# Designing a minibinder for RsbW

The target is the archaeal serine-protein kinase RsbW.

Target sequence: MVVMTMDVLENEQEITVVATMEQIPFISDFIEGLMSFVGFDLQKILEVQLAAEEACTNVAKYAYPGKDGMIHIVAKVSGDRLDLTIEDWGIPFNPTAHTVALSQASAEDRPIGGLGIHLIRNYVDGMFFEFCDGKNALTLVKNRN

Starting binder: MPVFSSEEVIELFREILKDPDPEELAEIFEELVELFEERGMEEGAEVARRVLERIENYIERHQ

Predicted starting complex, target first:
């Protein structure tokens, strides 16, 4: 008898994809499946998907110039709290740094075009960045309540 | 009508996303795509299209 139980999903789940734009829908599906399963409402699922997609887009575009790289996603649920950690092994890049906010040359600097950074910052309850041992790690925190 | 700032778009989406009915949300985001395209707000239109796609996937999975 094969029974998939929810206990396997309560501590930690993870995926790894190639760091390309075409793989981002797999990340969004992973997030929706986990968050729906543990009982997040639609608003919170969509907000986390938007924030994570913007973070992963930044990795796909900037972390691995001229080569293929990976995005690793770790989702940890404890109680009402989701910690979603987005990892890459590319060029060190802190998406929360003031330098990213000062760029004037990208489409993201137009009056409406800054949504990526604003989506990440405004749609999660916490955001933490660490670069250690060649790994960028951005943790997004979302509470169910 | 003036172009929305990034902050105004984010607040607009947050208010709309409070609606728990995914089919109503999809209709609203369809209208937002048209509004943003009409006003030349292409980045907002693109985000609204992505949100619409995620809502449609959600509806499909929860039928």
């Amino acid at each position: 008898m094969v029974v998939m139980t929810m206990d396997v999903l309560e501590n930690e789940q993870e995926i790894t994809v190639v760091a390309t734009m075409e793989q981002i829908p797999f990340i969004s599906d992973f997030i929706e499946g986990l968050m729906s399963f543990v009982g997040f409402d639609l608003q919170k699922i969509l907000e986390v998907q938007l924030a994570a997609e913007e973070a992963c887009t930044n990795v796909a575009k900037y972390a691995y110039p001229g080569k293929d790289g990976m995005i690793h996603i770790v989702a940890k649920v404890s109680g009402d709290r989701l910690d979603l950690t987005i990892e890459d092994w590319g060029i060190p890049f802190n998406p929360t740094a003031h330098t990213v906010a000062l760029s004037q040359a990208s489409a993201e600097d137009r009056p409406i075009g800054g949504l990526g950074i604003h989506l990440i910052r405004n749609y999660v309850d916490g955001m933490f960045f660490e670069f250690c041992d060649g790994k960028n790690a951005l943790t997004l925190v979302k509470n169910r309540n | 009508m003036p172009v929305f700032s990034s902050e105004e778009v984010i607040e607009l989406f947050r208010e709309i996303l409070k609606d728990p009915d995914p089919e109503e949300l999809a209709e609203i985001f369809e209208e937002l795509v048209e509004l943003f395209e009409e006003r030349g707000m292409e980045e907002g239109a693109e985000v609204a299209r992505r949100v619409l796609e995620r809502i449609e996937n959600y509806i499909e999975r929860h039928q």

All structures here are predicted, and every verdict on binding is computed from them rather than measured.

## Step 1: P22F/E43T/R50W/R54K

Computed against the starting design, P22F/E43T/R50W/R54K is strongly negative for binding. Originally, binder Arg50 and Arg54 both form salt bridges to target Glu53, and Arg50 also reaches target Glu54. The variant cannot be placed reliably. Lost charge pairing may contribute, but the four substitutions cannot be separated.

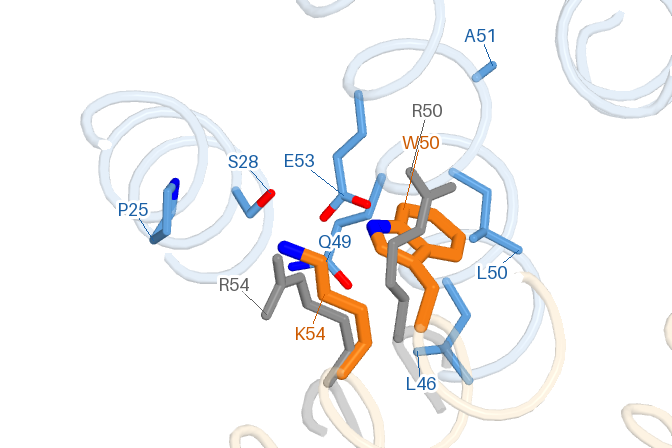
R54K/R50W overlaid on the earlier pose near target Gln49, Leu50 and Glu53, with old side chains gray, new ones orange and target residues blue. The close-ups each come from a single predicted structure, whose polar contacts are dashed; the text follows the consensus of the predictions, so the two can differ.

## Step 2: L17M

L17M versus the starting design: predicted to bind more strongly. In the binder's first helix, Leu17 touches only target Leu46, whereas Met17 also reaches target Gln43, Glu47 and Tyr123. Nearby, binder Arg14 gains contacts with target Gln43 and Tyr123. Methionine's longer, flexible chain probably follows this surface better, and the variant becomes the current lead.

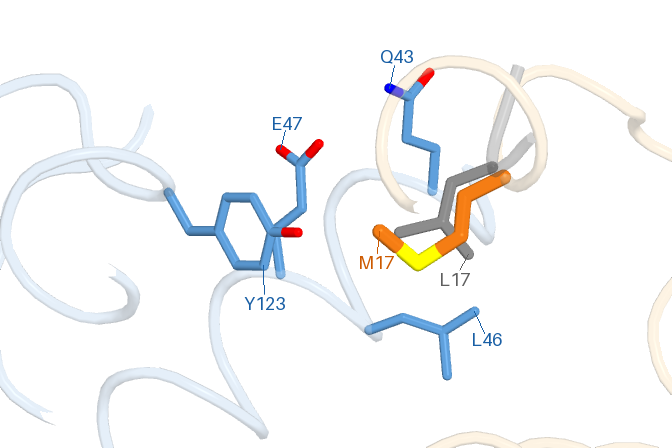
L17M beside target Gln43, Leu46, Glu47 and Tyr123.

## Step 3: E7N/R50I/I55Y/R61N

It seems that E7N/R50I/I55Y/R61N, placed in the current lead, is very unfavorable to predicted binding. No dependable pose emerges. Binder Arg50 and Arg61 lose the charges that paired with target glutamates, while a bulky ring replaces Ile55, which rested against target Leu46. Either effect could matter.

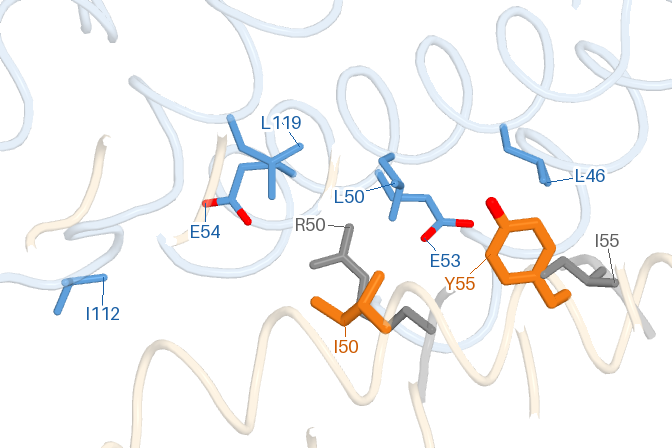
R50I/I55Y with target Leu46, Leu50, Glu53 and Glu54.

## Step 4: S5A/F13T/E46D/R50T

Computed against the current lead, S5A/F13T/E46D/R50T is sharply negative for binding. Binder Thr13 gains a hydrogen bond to target Tyr123, but Thr50, though still touching target Leu50, cannot keep arginine's salt bridges. The binder shifts and loses contacts with target Leu115 and Leu119. Its positions 5 and 46 make no lasting contact before or after, leaving R50T a plausible but unproven cause.

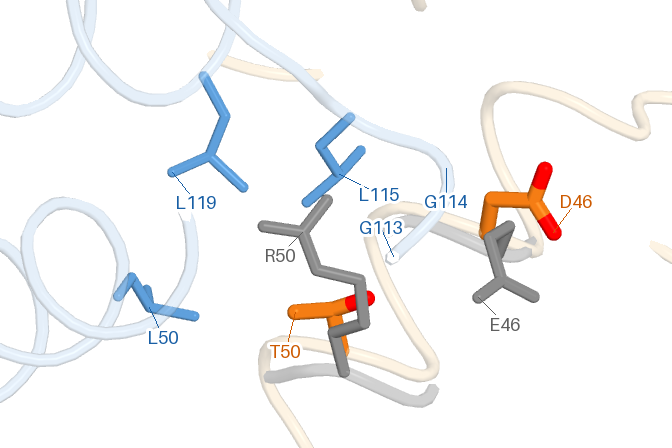
R50T/E46D near target Leu50, Leu115 and Leu119, with the old binder overlaid on the new pose.

## Step 5: R14K

R14K versus the current lead: equivalent in predicted binding. Binder Lys14 keeps arginine's contacts with target Gln43, Asn122 and Tyr123, but loses the salt bridge to target Glu47. That bridge therefore appears dispensable. The lead retains Arg14.

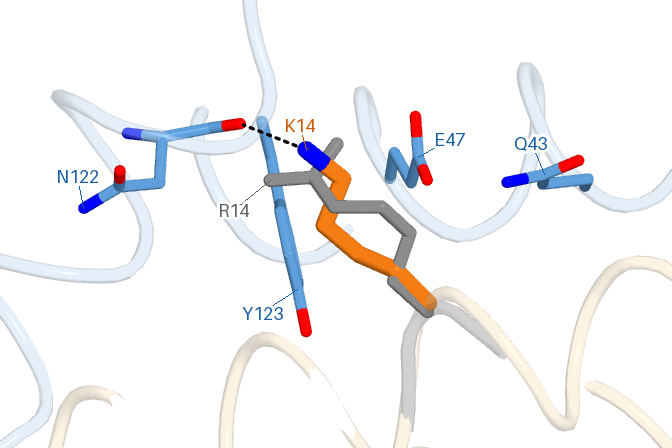
R14K beside target Gln43, Glu47, Asn122 and Tyr123.

## Step 6: M17K/E43N/E46Q/R54Y

In the current lead, M17K/E43N/E46Q/R54Y seems highly unfavorable to modelled binding. A charge arrives where binder Met17 lay against target Leu46 and Tyr123, and binder position 54 loses the charge that paired with target Glu53. Burying lysine could be costly, but without a trustworthy pose the cause stays open.

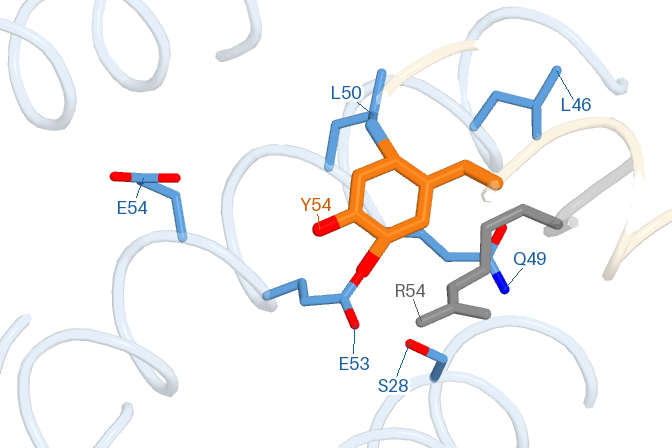
R54Y with target Ser28, Gln49, Leu50 and Glu53.

## Step 7: P22K/E43M/Y58E/R61W

For P22K/E43M/Y58E/R61W against the current lead, the computed outcome is strongly negative for binding. In the lead, binder Tyr58 lies against target Glu32 and Leu42, and binder Arg61 pairs with that same glutamate. The variant has no clear placement. Adding an acid while removing a neighboring positive charge may create repulsion here.

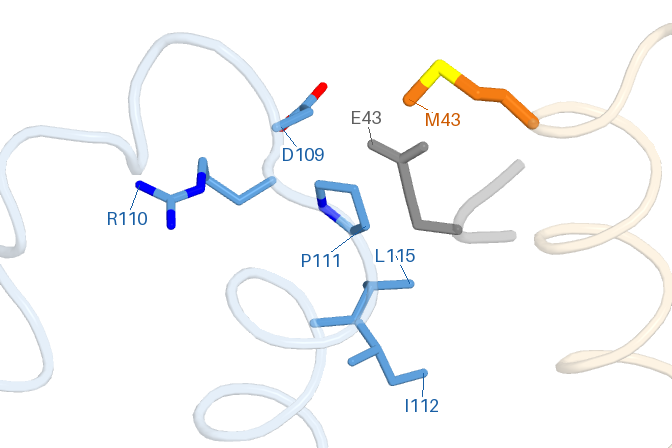
E43M overlaid on the earlier pose near target Arg110, Ile112 and Leu115.

## Step 8: R54W

R54W versus the current lead: predicted to be far weaker. Arg54, in the binder's third helix, contacts target Ser28 and Gln49 and forms a salt bridge with target Glu53. This substitution alone leaves the pose unresolved. Tryptophan's broad double ring may fit poorly while failing to replace the polar interaction.

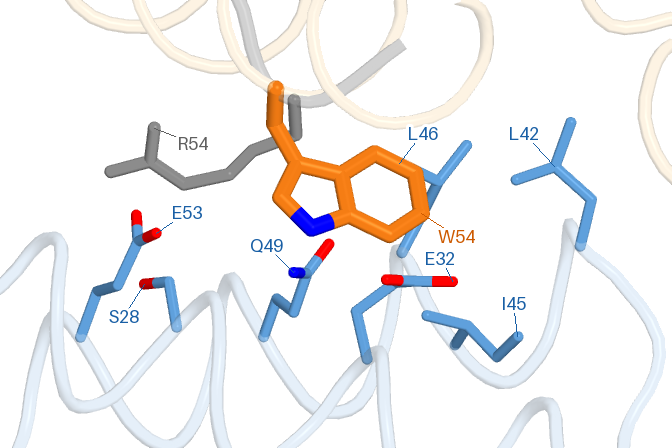
R54W overlaid on the earlier pose near target Ser28, Leu46, Gln49 and Glu53.

## Step 9: M17F

It seems that M17F, placed in the current lead, is unfavorable to predicted binding. Binder Phe17 keeps contact with target Gln43, Leu46 and Glu47 but trades Tyr123 for Leu50. Elsewhere, the binder loses a hydrogen bond to target Gln43 and some packing against target Leu115 and Leu119. The rigid ring may disturb how neighboring residues sit.

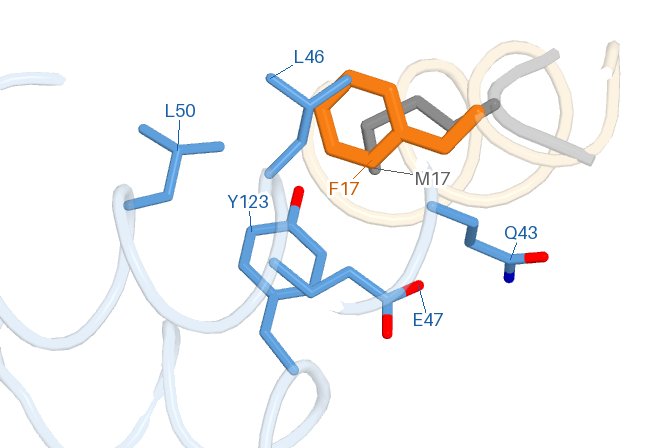
M17F among target Gln43, Leu46, Glu47, Leu50 and Tyr123.

## Step 10: I10E/K18L/E46R/Y58F

Computed against the current lead, I10E/K18L/E46R/Y58F is heavily negative for binding. Binder Ile10 nestles among target Leu115, His118, Leu119, Asn122 and Tyr123, whereas Glu10 holds none of them. The pose moves, and binder Arg14 loses contacts too. A charge probably suits this largely hydrophobic patch poorly, although I10E is not tested alone.

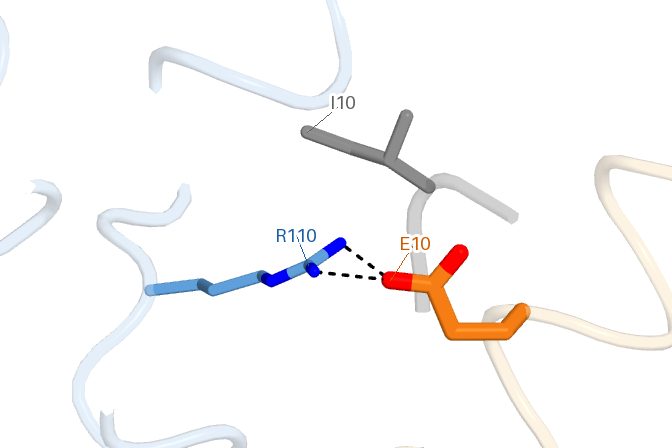
I10E with target Arg110, the old binder overlaid on the new pose.

## Step 11: E7S/K18I/R54E/I55F

E7S/K18I/R54E/I55F versus the current lead: much weaker in the prediction. No convincing complex forms. Charge reversal at binder position 54 could turn attraction to target Glu53 into repulsion, and enlarging binder Ile55 could crowd target Leu46.

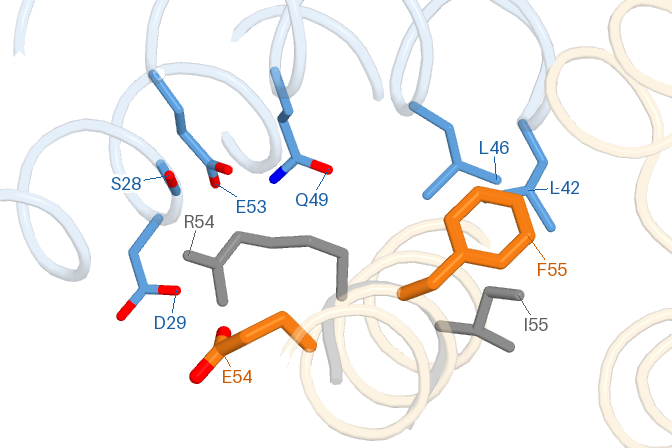
R54E/I55F overlaid on the earlier pose near target Ser28, Leu46, Gln49 and Glu53.

## Step 12: E43K/R50N/Y58H/R61L

Placed in the current lead, E43K/R50N/Y58H/R61L appears very unfavorable to computed binding. All four substitutions alter contact residues along the binder's third helix, and its placement becomes uncertain. Losing the salt bridges from binder Arg50 and Arg61 is a reasonable partial explanation, as in step 3.

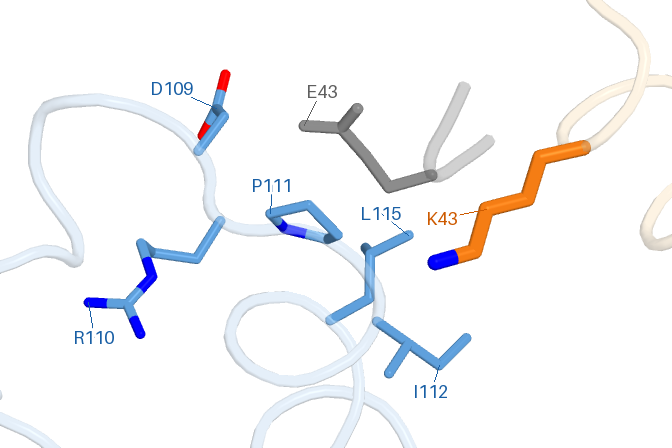
E43K overlaid on the earlier pose near target Asp109, Arg110 and Leu115.

## Step 13: S6N/I10V/G44A/R54Y

Computed against the current lead, S6N/I10V/G44A/R54Y is positive for binding. Binder Tyr54 replaces the salt bridge to target Glu53 with a hydrogen bond, adds another to the backbone of target Gln49, and gains packing against target Leu46 and Leu50. Binder Asn6 picks up target Leu115 as Val10 lets it go, while Ala44, like the glycine before it, only grazes that leucine. Binder His62 loses a hydrogen bond to target Ser36.

All four substitutions enter the current lead and share the credit. R54Y also appears in the poorly performing set of step 6, a reminder that a group's result does not judge each member.

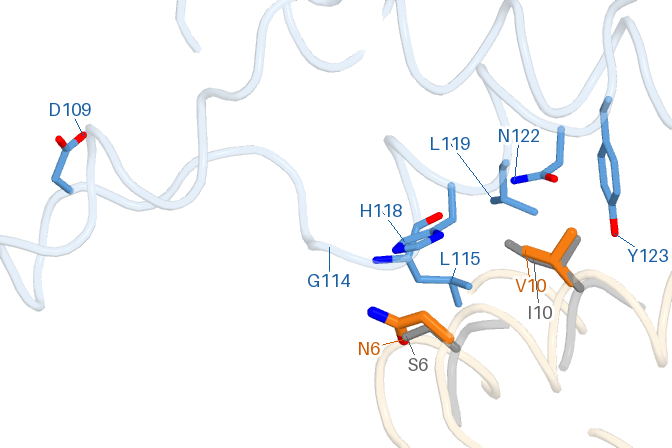
I10V/S6N beside target Leu115, His118, Leu119, Asn122 and Tyr123.

## Step 14: M17L

M17L versus the current lead: weaker predicted binding. Binder Leu17 keeps target Leu46 but loses target Tyr123, and binder Arg14 loses its backbone hydrogen bond to target Gln43. This reversal of step 2 supports the idea that methionine's reach matters, and Met17 stays.

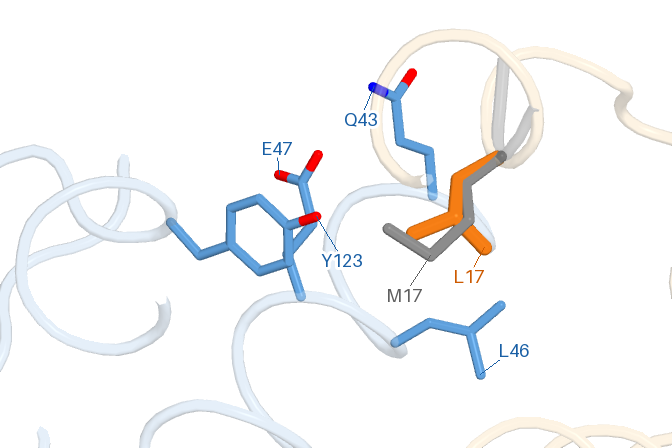
M17L beside target Gln43, Leu46, Glu47 and Tyr123.

## Step 15: E7L/F13L/R14K/E56K

It seems that E7L/F13L/R14K/E56K, placed in the current lead, is inconsequential for predicted binding. Binder position 7 still meets target His118, position 13 still brushes target Tyr123, Lys14 preserves arginine's contacts, and position 56 remains without a stable partner. Binder Tyr54 loses its contact with target Ser28 at no evident net cost. The lead is unchanged.

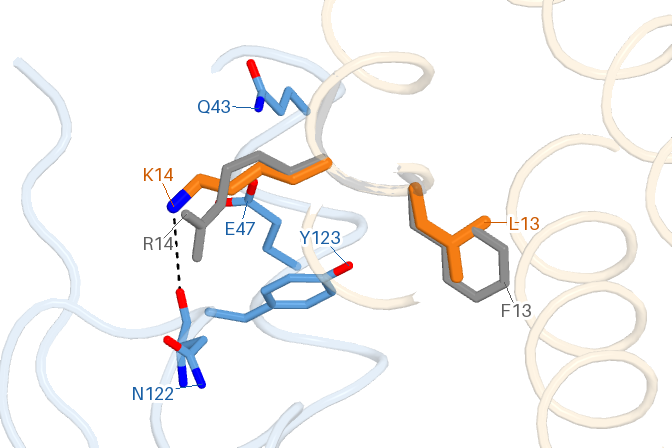
R14K/F13L with target Gln43, Glu47, Asn122 and Tyr123.

## Step 16: Y54V

For Y54V against the current lead, the computed outcome is strongly negative for binding. Binder Val54 touches only target Leu46, giving up tyrosine's hydrogen bonds and its packing against target Ser28, Gln49 and Leu50. Valine is probably too short for this site, and it offers target Glu53 no polar partner.

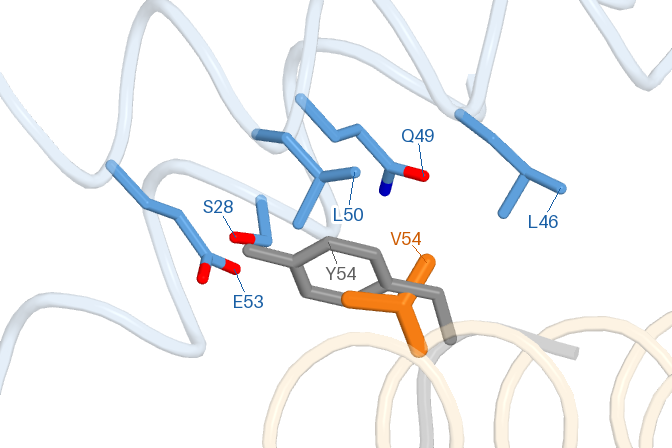
Y54V among target Ser28, Leu46, Gln49, Leu50 and Glu53.

## The final design and what RsbW favors

The best design comes from step 13 and carries S6N/I10V/L17M/G44A/R54Y. It is predicted to bind far better than the start, with a confidently modelled interface.

Final binder: MPVFSNEEVVELFREIMKDPDPEELAEIFEELVELFEERGMEEAAEVARRVLEYIENYIERHQ

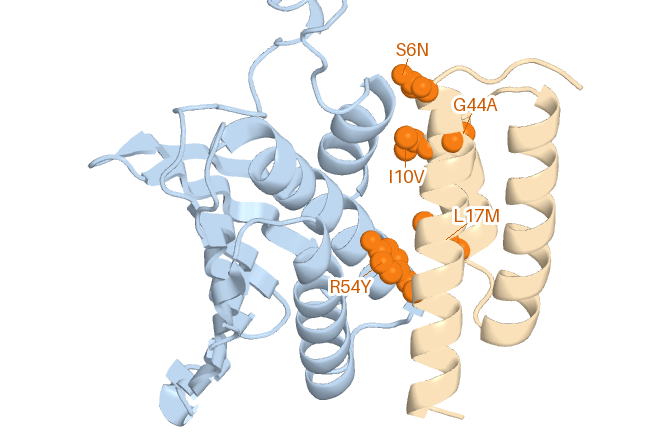
The final complex, with the target pale blue, the binder pale orange and side chains that differ from the start as orange spheres.

The clearest predicted preferences lie at binder positions 17 and 54. Position 17 favors flexible methionine, spanning target Leu46 and Tyr123, over leucine or phenylalanine. Position 54 favors a long side chain with a polar tip for target Glu53: tyrosine serves in the best design and arginine in earlier leads, while tryptophan and valine fare much worse.

With less certainty, the predictions favor keeping binder position 10 aliphatic against target Leu119 and Tyr123, Arg50 paired with target Glu53, Tyr58 against target Glu32 and Leu42, and Arg61 paired with target Asp29 and Glu32. Binder Val9, Val47, Val51 and Ile55 cover target leucines, though none is tested alone, and position 14 accepts either arginine or lysine. The combined substitutions suggest avoiding charges at binder positions 10 and 17, acids at 54 and 58, and removal of the arginines at 50 and 61.